# Designing a minibinder against a DUF1059 domain-containing protein

The target is a DUF1059 domain-containing protein from a Deltaproteobacteria bacterium.

Target sequence: MMVKFLVSCRACQRPVMLTARISDPELAELREHLRTAHPAMRLPPSPGVEETLQYFRVEPESGLHEAA

Starting binder: SRELLRAVEEAKDRGEPRVREIARELGLELEVSIRIVYNPEFGVATAFLPLRVYDPRERETRYYLLWIHAEKPSPGAPPEVFMPLVPLSKPENQ

A model of the two together, with the target as the first chain:
């Protein structure tokens, strides 16, 4: 059973995804959130992983979901 | 701020040797890089430690991020530090 992480946006405090890893699809979703919900943050056109993730908070799922 | 940056650096100084020790104990070859970022807009200091882990027995490479962030839960409180280890796909340019 894989450990999952809740990824929340620091700008709006909303959860964005629950995921077991952060790969290209997850990064694209996080970048899309920043571009559509927070255009004033001036995200570069091709941000790196760390440039993207600095705007998010990651925590274990234990506070929101119990294992099924 | 200097307090948040100090907290994240102290956590890095605990976390990096720990992941190196675990890799050594498991017979894994580990490469670590370090990038520290402070975001004044959100009052958070972050140390990103991308990990490239080679298992010579399985001939597999796996990628992780030791994601250390320090922030204050309220003004005047000491910094809180979180240090999740998150699996990644291949990092950019590798």
């Amino acid at each position: 059973m894989m450990v999952k992480f809740l990824v929340s946006c620091r700008a709006c405090q909303r959860p964005v995804m629950l995921t077991a890893r952060i790969s290209d699809p997850e990064l694209a979703e996080l970048r899309e959130h920043l571009r559509t919900a927070h255009p004033a943050m001036r995200l570069p056109p091709s941000p790196g992983v760390e440039e993207t993730l600095q705007y998010f908070r990651v925590e274990p799922e234990s506070g929101l979901h119990e294992a099924a | 701020s200097r307090e948040l940056l100090r907290a994240v650096e102290e956590a890095k100084d605990r976390g990096e040797p720990r992941v190196r020790e675990i890799a050594r104990e498991l017979g894994l070859e580990l490469e670590v890089s370090i990038r520290i970022v402070y975001n004044p807009e959100f009052g958070v200091a972050t140390a990103f430690l991308p990990l490239r882990v080679y298992d010579p027995r399985e001939r597999e490479t796996r990628y992780y991020l030791l994601w250390i962030h320090a922030e204050k839960p309220s003004p005047g409180a000491p910094p809180e530090v979180f240090m999740p280890l998150v699996p990644l796909s291949k990092p950019e340019n590798q």

All structures and binding effects described here come from computation rather than measurement.

## The binder's sheet, strands 2 to 4

The valine 44 to tyrosine variant is built from the starting design and is predicted to be the weaker binder. Val44, on strand 2, rests against the target's Arg10. A tyrosine ring may be too bulky there, but the variant has no reliable bound structure to confirm this.

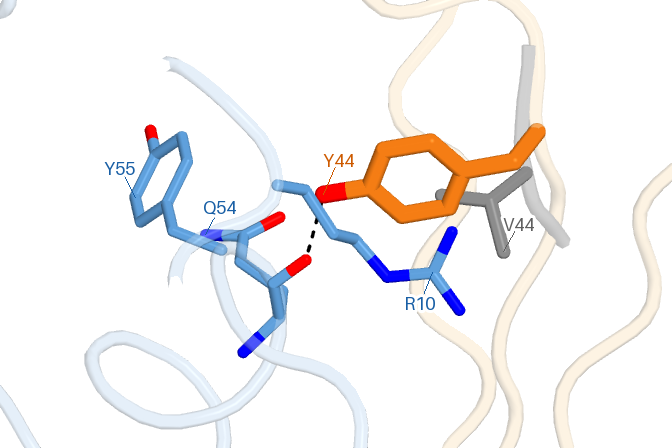
Valine 44 to tyrosine, with the old side chain in gray, the new one in orange and the target's Arg10, Gln54 and Tyr55 in blue. The close-ups each come from a single predicted structure, whose polar contacts are dashed; the discussion ignores those that don't recur across predictions.

Mutating phenylalanine 48 to valine undermines the modelled interaction. The binder's Phe48 lies across the target's Glu50, Leu53 and Gln54, all helical residues. Valine probably cannot cover that surface, although its own placement is uncertain.

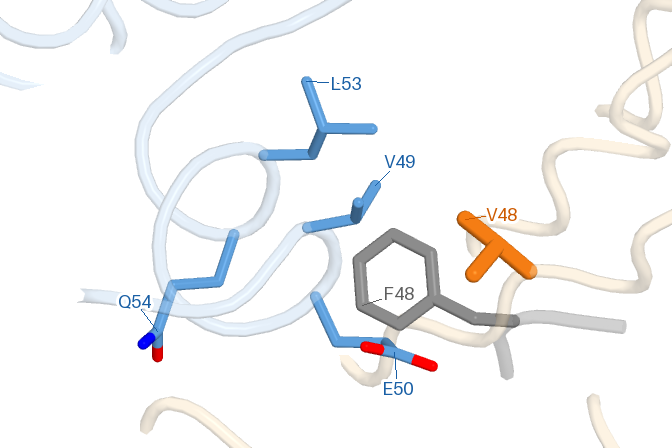
Phenylalanine 48 to valine, beside the target's Val49, Glu50, Leu53 and Gln54.

Changing leucine 85 to alanine renders the binder less potent in the prediction. Leu85, on strand 4, only grazes the target's Phe5, and no dependable complex emerges with alanine. The contacts do not explain this loss.

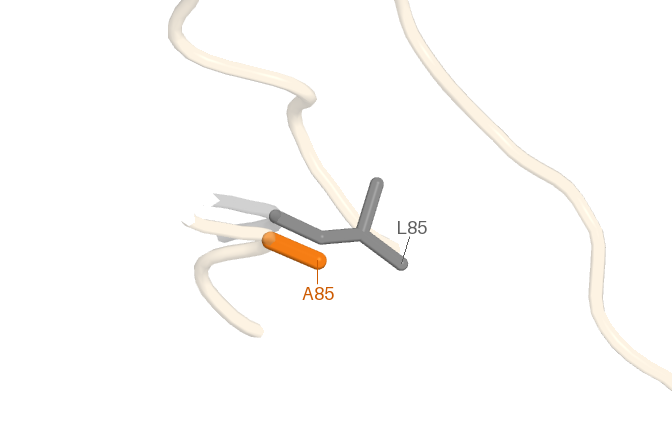
Leucine 85 to alanine, with no target residue close enough to be drawn.

With glutamate 71 changed to serine, the binder's predicted affinity falls. Glu71, on strand 3, forms salt bridges with the target's Arg10 and Arg57. How the variant would sit is unclear, but a short, neutral serine cannot supply that charge pairing, which likely accounts for the drop.

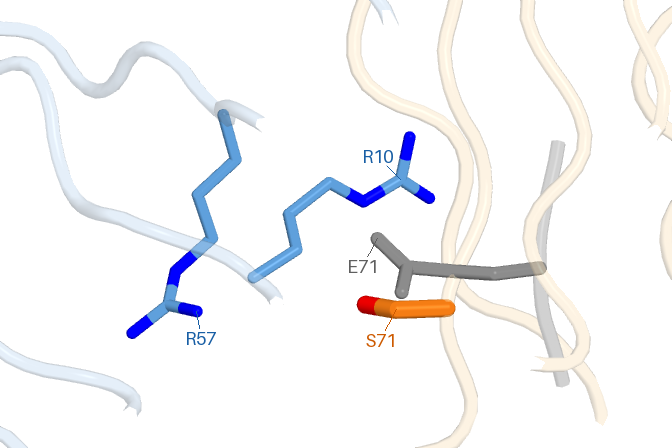
Glutamate 71 to serine, with the target's Arg10 and Arg57.

Valine 44 to alanine appears detrimental to predicted binding. It trims the side chain that meets the target's Arg10 and leaves the binding arrangement in doubt. Since tyrosine also does worse, this position may need something close to valine in size and shape.

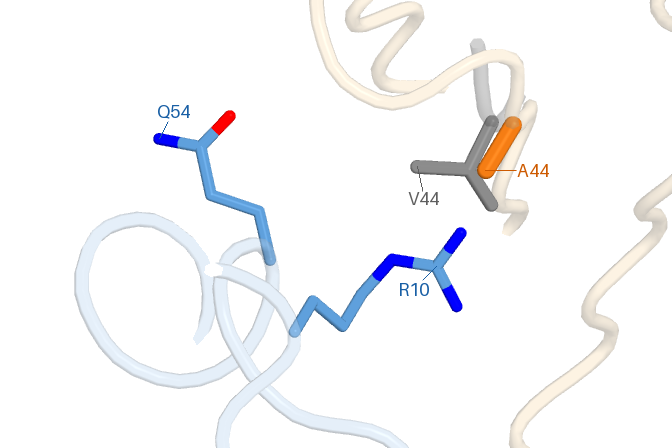
Valine 44 to alanine, near the target's Arg10 and Gln54.

The leucine 65 to tryptophan variant, also made from the starting design, is computed to bind more weakly. Leu65, on strand 3, makes only marginal contact with the target's Leu53. The large indole might crowd its surroundings, though there is no trustworthy structure in which to check.

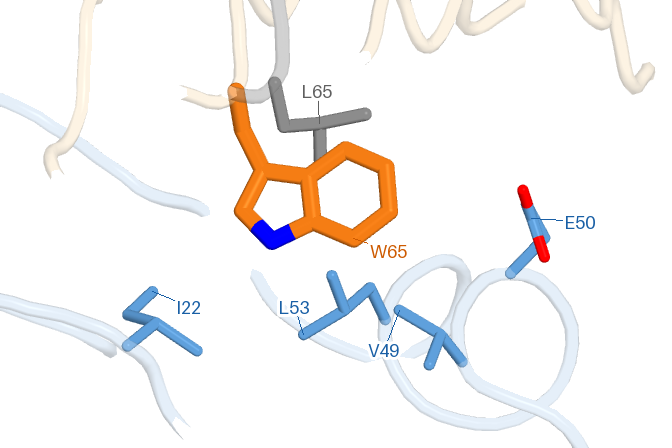
Leucine 65 to tryptophan, with the target's Ile22, Val49, Glu50 and Leu53.

## Strand 4 and the adjoining loop

Mutating proline 87 to phenylalanine greatly reinforces the predicted interaction. The binder's Pro87 makes a backbone-to-backbone hydrogen bond with the target's Ile22. Phenylalanine keeps that bond and adds packing against the target's Arg21 and Ser23. The added surface plausibly helps, as may replacing a proline, which fits poorly in most strands.

The binder also shifts on the target. Its Arg35 gains a salt bridge with the target's Glu50, while its His69 and Phe82 meet the target's Arg57 and Glu59, respectively. Its Val86 leaves the target's Phe5, and its Ser89 leaves the target's Ser23. The mutation is carried forward.

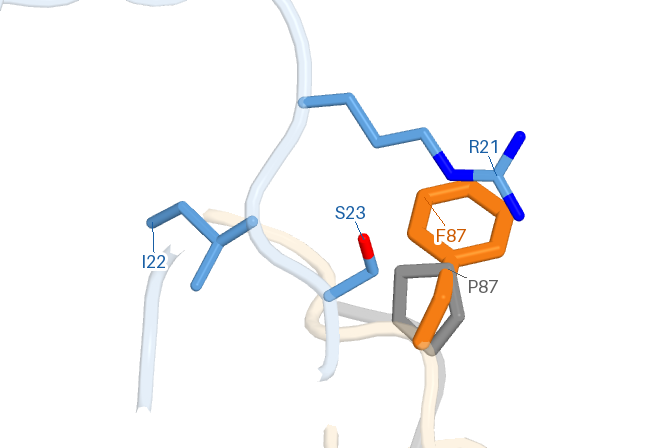
Proline 87 to phenylalanine, with the old binder laid onto the new pose beside the target's Arg21, Ile22 and Ser23.

Changing proline 84 to isoleucine renders the binder more potent in the prediction. In the best design so far, Pro84 touches the target's Val58, whereas isoleucine reaches both Val58 and Phe5. A branched hydrophobic residue that favors strands seems well matched to this nonpolar patch. Ile84 joins Phe87 in the best design so far.

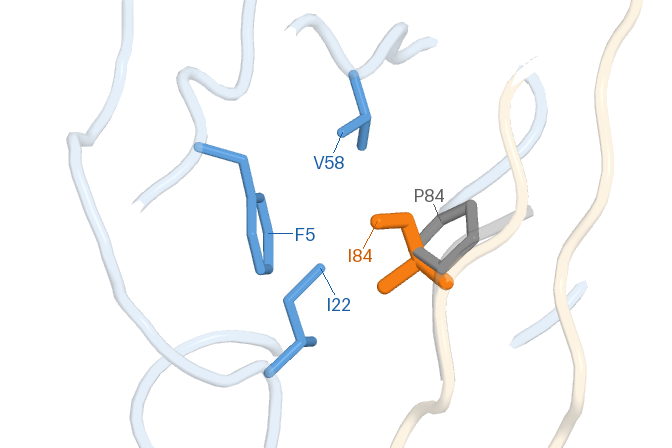
Proline 84 to isoleucine, with the target's Phe5, Ile22 and Val58.

With glutamate 92 changed to arginine, predicted affinity falls sharply. The binder's Glu92, in a loop, hydrogen bonds to the backbone of the target's Val49 and lies against both that residue and Glu50, despite the latter's matching charge. Arginine might seem a natural partner for that target glutamate, yet it makes no lasting contact with the target. Losing the loop's foothold here may be the cost.

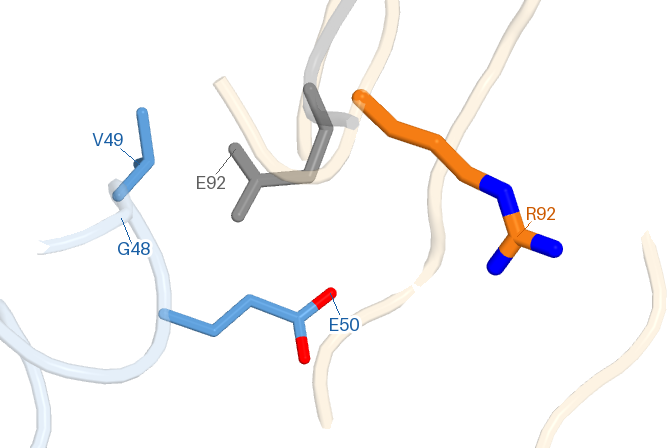
Glutamate 92 to arginine, near the target's Gly48, Val49 and Glu50.

## The target's helical face and the loop around its Ile22

Phenylalanine 48 to glutamine appears highly detrimental to computed binding. The polar glutamine stays against the target's Glu50 but gives up Leu53 and Gln54. The binder's Trp67 also changes partners, leaving the target's Ile22, Phe56 and Val58 for Glu50 and Gln54. This suggests that the phenyl ring both covers the helix and keeps the tryptophan on its hydrophobic patch.

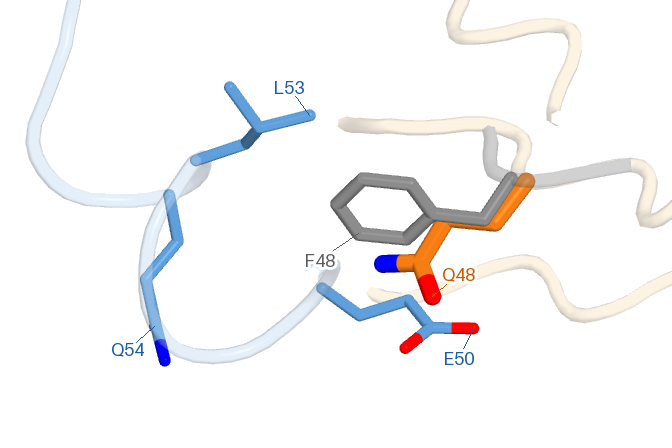
Phenylalanine 48 to glutamine, with the target's Glu50, Leu53 and Gln54.

The phenylalanine 87 to aspartate variant is expected to bind more weakly than the best design so far. Aspartate retains the backbone bond to the target's Ile22 and the contact with Ser23, and replaces packing on Arg21 with a salt bridge. The binder's Ile84 also reaches the target's Ile22, and its Asn93 hydrogen bonds to the target's Asp24. These gains apparently do not repay the loss of the ring, perhaps because charged groups must shed water to pair.

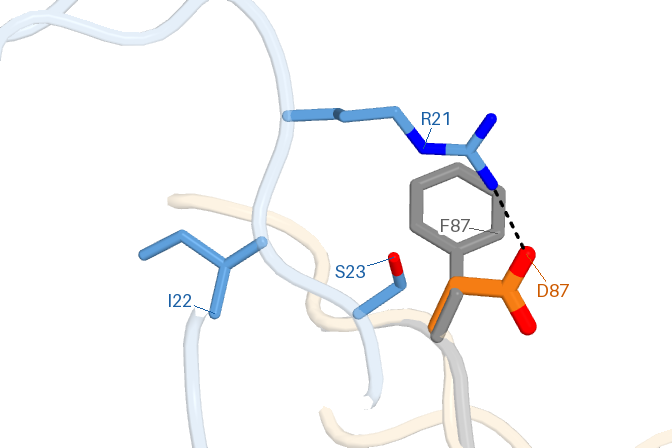
Phenylalanine 87 to aspartate, beside the target's Arg21, Ile22 and Ser23.

Mutating phenylalanine 48 to isoleucine undermines the predicted interaction. Like glutamine, isoleucine keeps only the contact with the target's Glu50, and the binder's Trp67 makes the same exchange of partners. A new salt bridge from the binder's Glu80 to the target's Arg57 does not make up the difference. Taken with valine, this implies that hydrophobicity is not enough without the ring's reach.

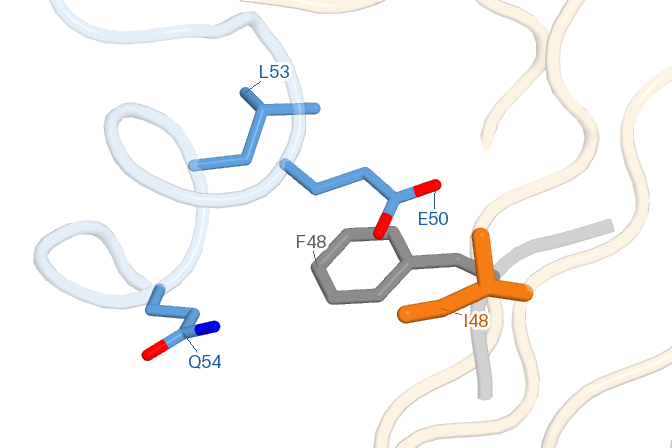
Phenylalanine 48 to isoleucine, with the target's Glu50, Leu53 and Gln54.

## The binder's acidic side chains

Changing glutamate 80 to glutamine leaves the binder's predicted potency about the same. In the best design so far, Glu80 on strand 4 merely brushes the target's Arg57, and glutamine finds no stable partner. The charge here seems to contribute little, and the mutation is not kept.

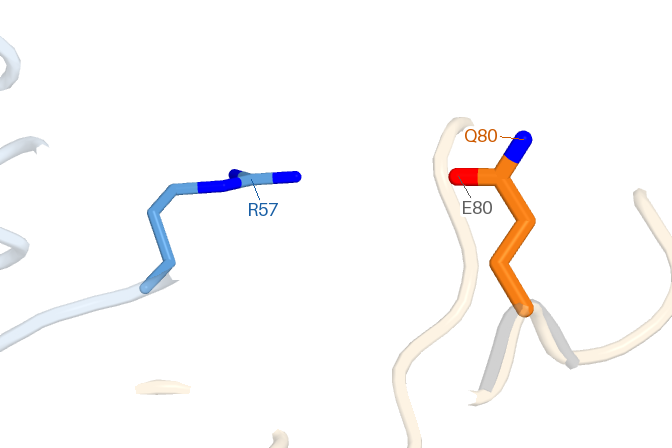
Glutamate 80 to glutamine, near the target's Arg57.

With glutamate 92 changed to isoleucine, computed affinity holds steady. Isoleucine still leans on the target's Glu50 but loses the hydrogen bond and packing with Val49, and the binder's Phe82 slips off the target's Val58. Relief from charge repulsion may offset these losses, or they may simply matter little. The binder keeps Glu92.

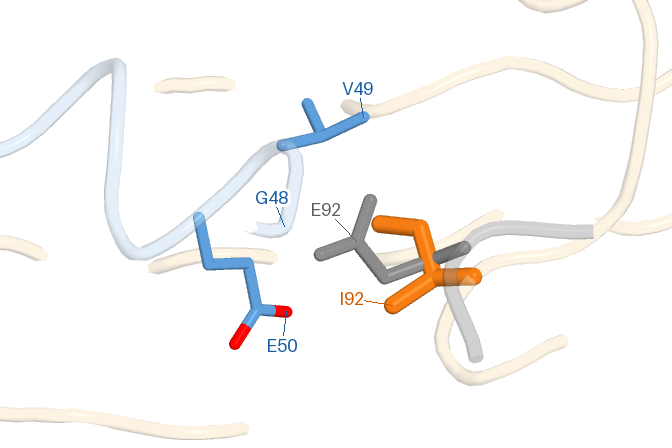
Glutamate 92 to isoleucine, with the target's Gly48, Val49 and Glu50.

Glutamate 92 to aspartate appears inconsequential for predicted binding and is not adopted. The shorter acid remains against the target's like-charged Glu50 but no longer reaches Val49, so that hydrogen bond looks dispensable. Glutamate, isoleucine and aspartate all touch the target's Glu50, which may be what separates them from arginine.

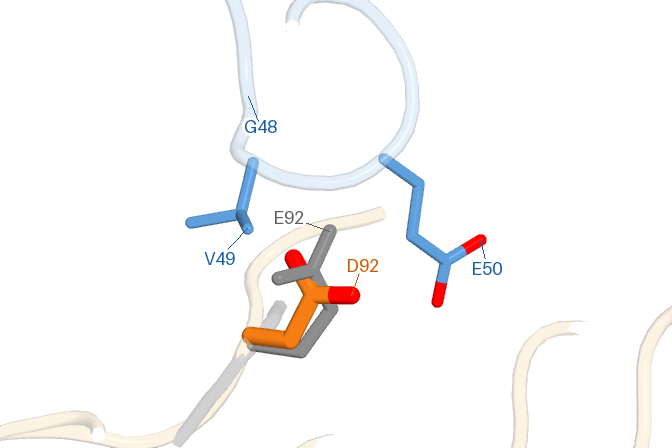
Glutamate 92 to aspartate, beside the target's Gly48, Val49 and Glu50.

## Aromatic residues on strands 3 and 4

The phenylalanine 82 to tyrosine variant is predicted to bind about as well as the best design so far. The binder's Phe82 lies along the target's strand at Val58, Glu59 and Pro60, and tyrosine keeps the Glu59 and Pro60 contacts. Its hydroxyl gains no hydrogen bond to the target, and phenylalanine stays.

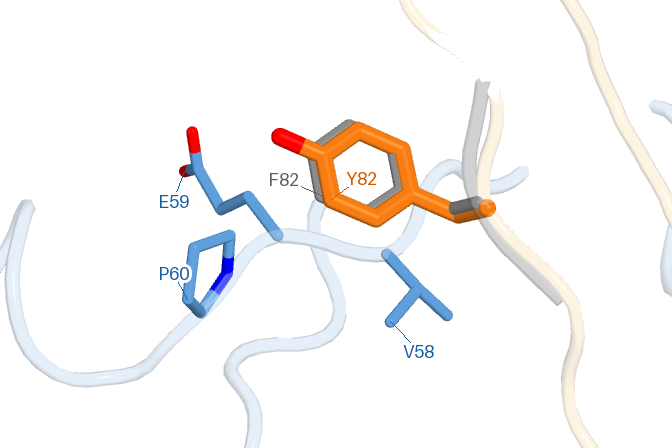
Phenylalanine 82 to tyrosine, with the target's Val58, Glu59 and Pro60.

Mutating phenylalanine 87 to tyrosine leaves the modelled interaction essentially undisturbed. Tyrosine reproduces the packing on the target's Arg21 and Ser23 and the backbone bond with Ile22. The shared aromatic ring is probably what counts, and the binder retains Phe87.

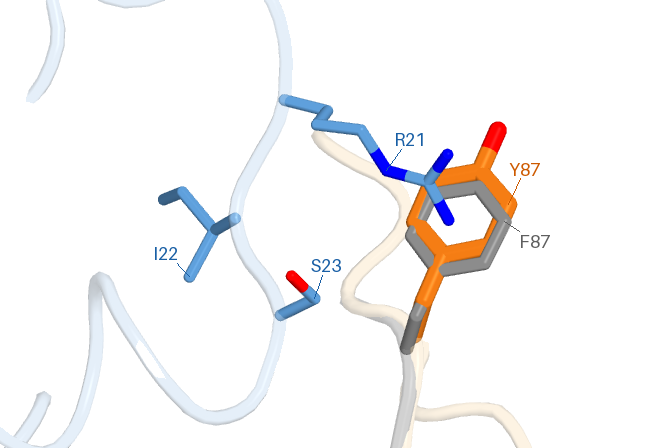
Phenylalanine 87 to tyrosine, beside the target's Arg21, Ile22 and Ser23.

Changing tryptophan 67 to isoleucine renders the binder far less potent in the prediction. Trp67, on strand 3, spans the target's Ile22, Leu53, Phe56 and Val58, of which isoleucine reaches only Val58. The binder shifts, and its Phe82 loses the target's Val58, Glu59 and Pro60, although its Val86 and Leu88 pick up the target's Phe5 and Ile22, respectively. The broad indole likely anchors the binder where the target's loop, helix and strand meet.

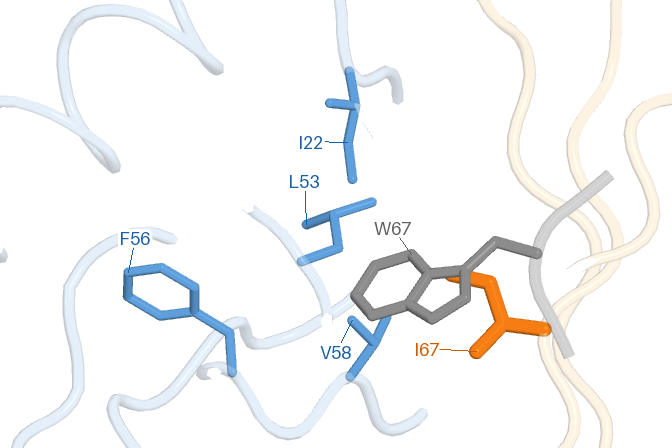
Tryptophan 67 to isoleucine, with the target's Ile22, Leu53, Phe56 and Val58.

## The whole interface

The best design overall carries proline 87 to phenylalanine and proline 84 to isoleucine. It is predicted to bind far better than the starting design, and its interface is modelled with confidence.

Final binder: SRELLRAVEEAKDRGEPRVREIARELGLELEVSIRIVYNPEFGVATAFLPLRVYDPRERETRYYLLWIHAEKPSPGAPPEVFMILVFLSKPENQ

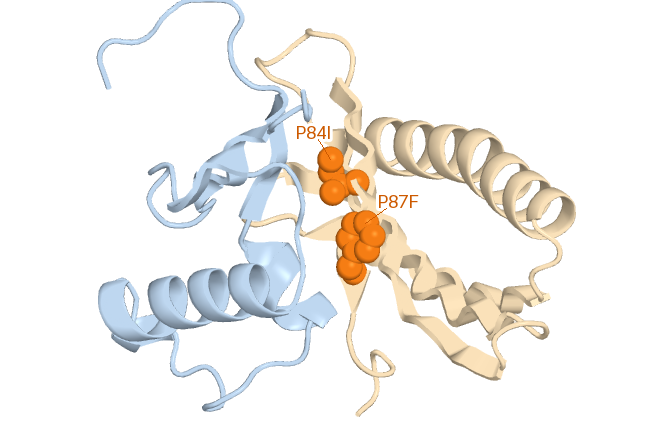
The final complex, with the target in pale blue, the binder in pale orange and the side chains that differ from the start as orange spheres.

The predictions favor a binder that presents large nonpolar side chains from its sheet. They call for tryptophan at 67 on the target's hydrophobic patch, phenylalanine at 48 across its helix, and isoleucine at 84 against its Phe5 and Val58. At binder position 87 they favor phenylalanine or tyrosine, covering the target's Arg21 and Ser23 while the backbone pairs with Ile22.

Around this core, they favor glutamate at binder position 71 for the target's Arg10 and Arg57, valine at binder position 44, and the original leucines at 65 and 85. There is more freedom at 82 (phenylalanine or tyrosine), 80 (glutamate or glutamine) and 92 (glutamate, aspartate or isoleucine). The predictions weigh most heavily against isoleucine at 67, glutamine at 48 and arginine at 92. They also disfavor smaller aliphatic residues at 48, proline at 84 or 87, and trading the ring at 87 for a salt bridge.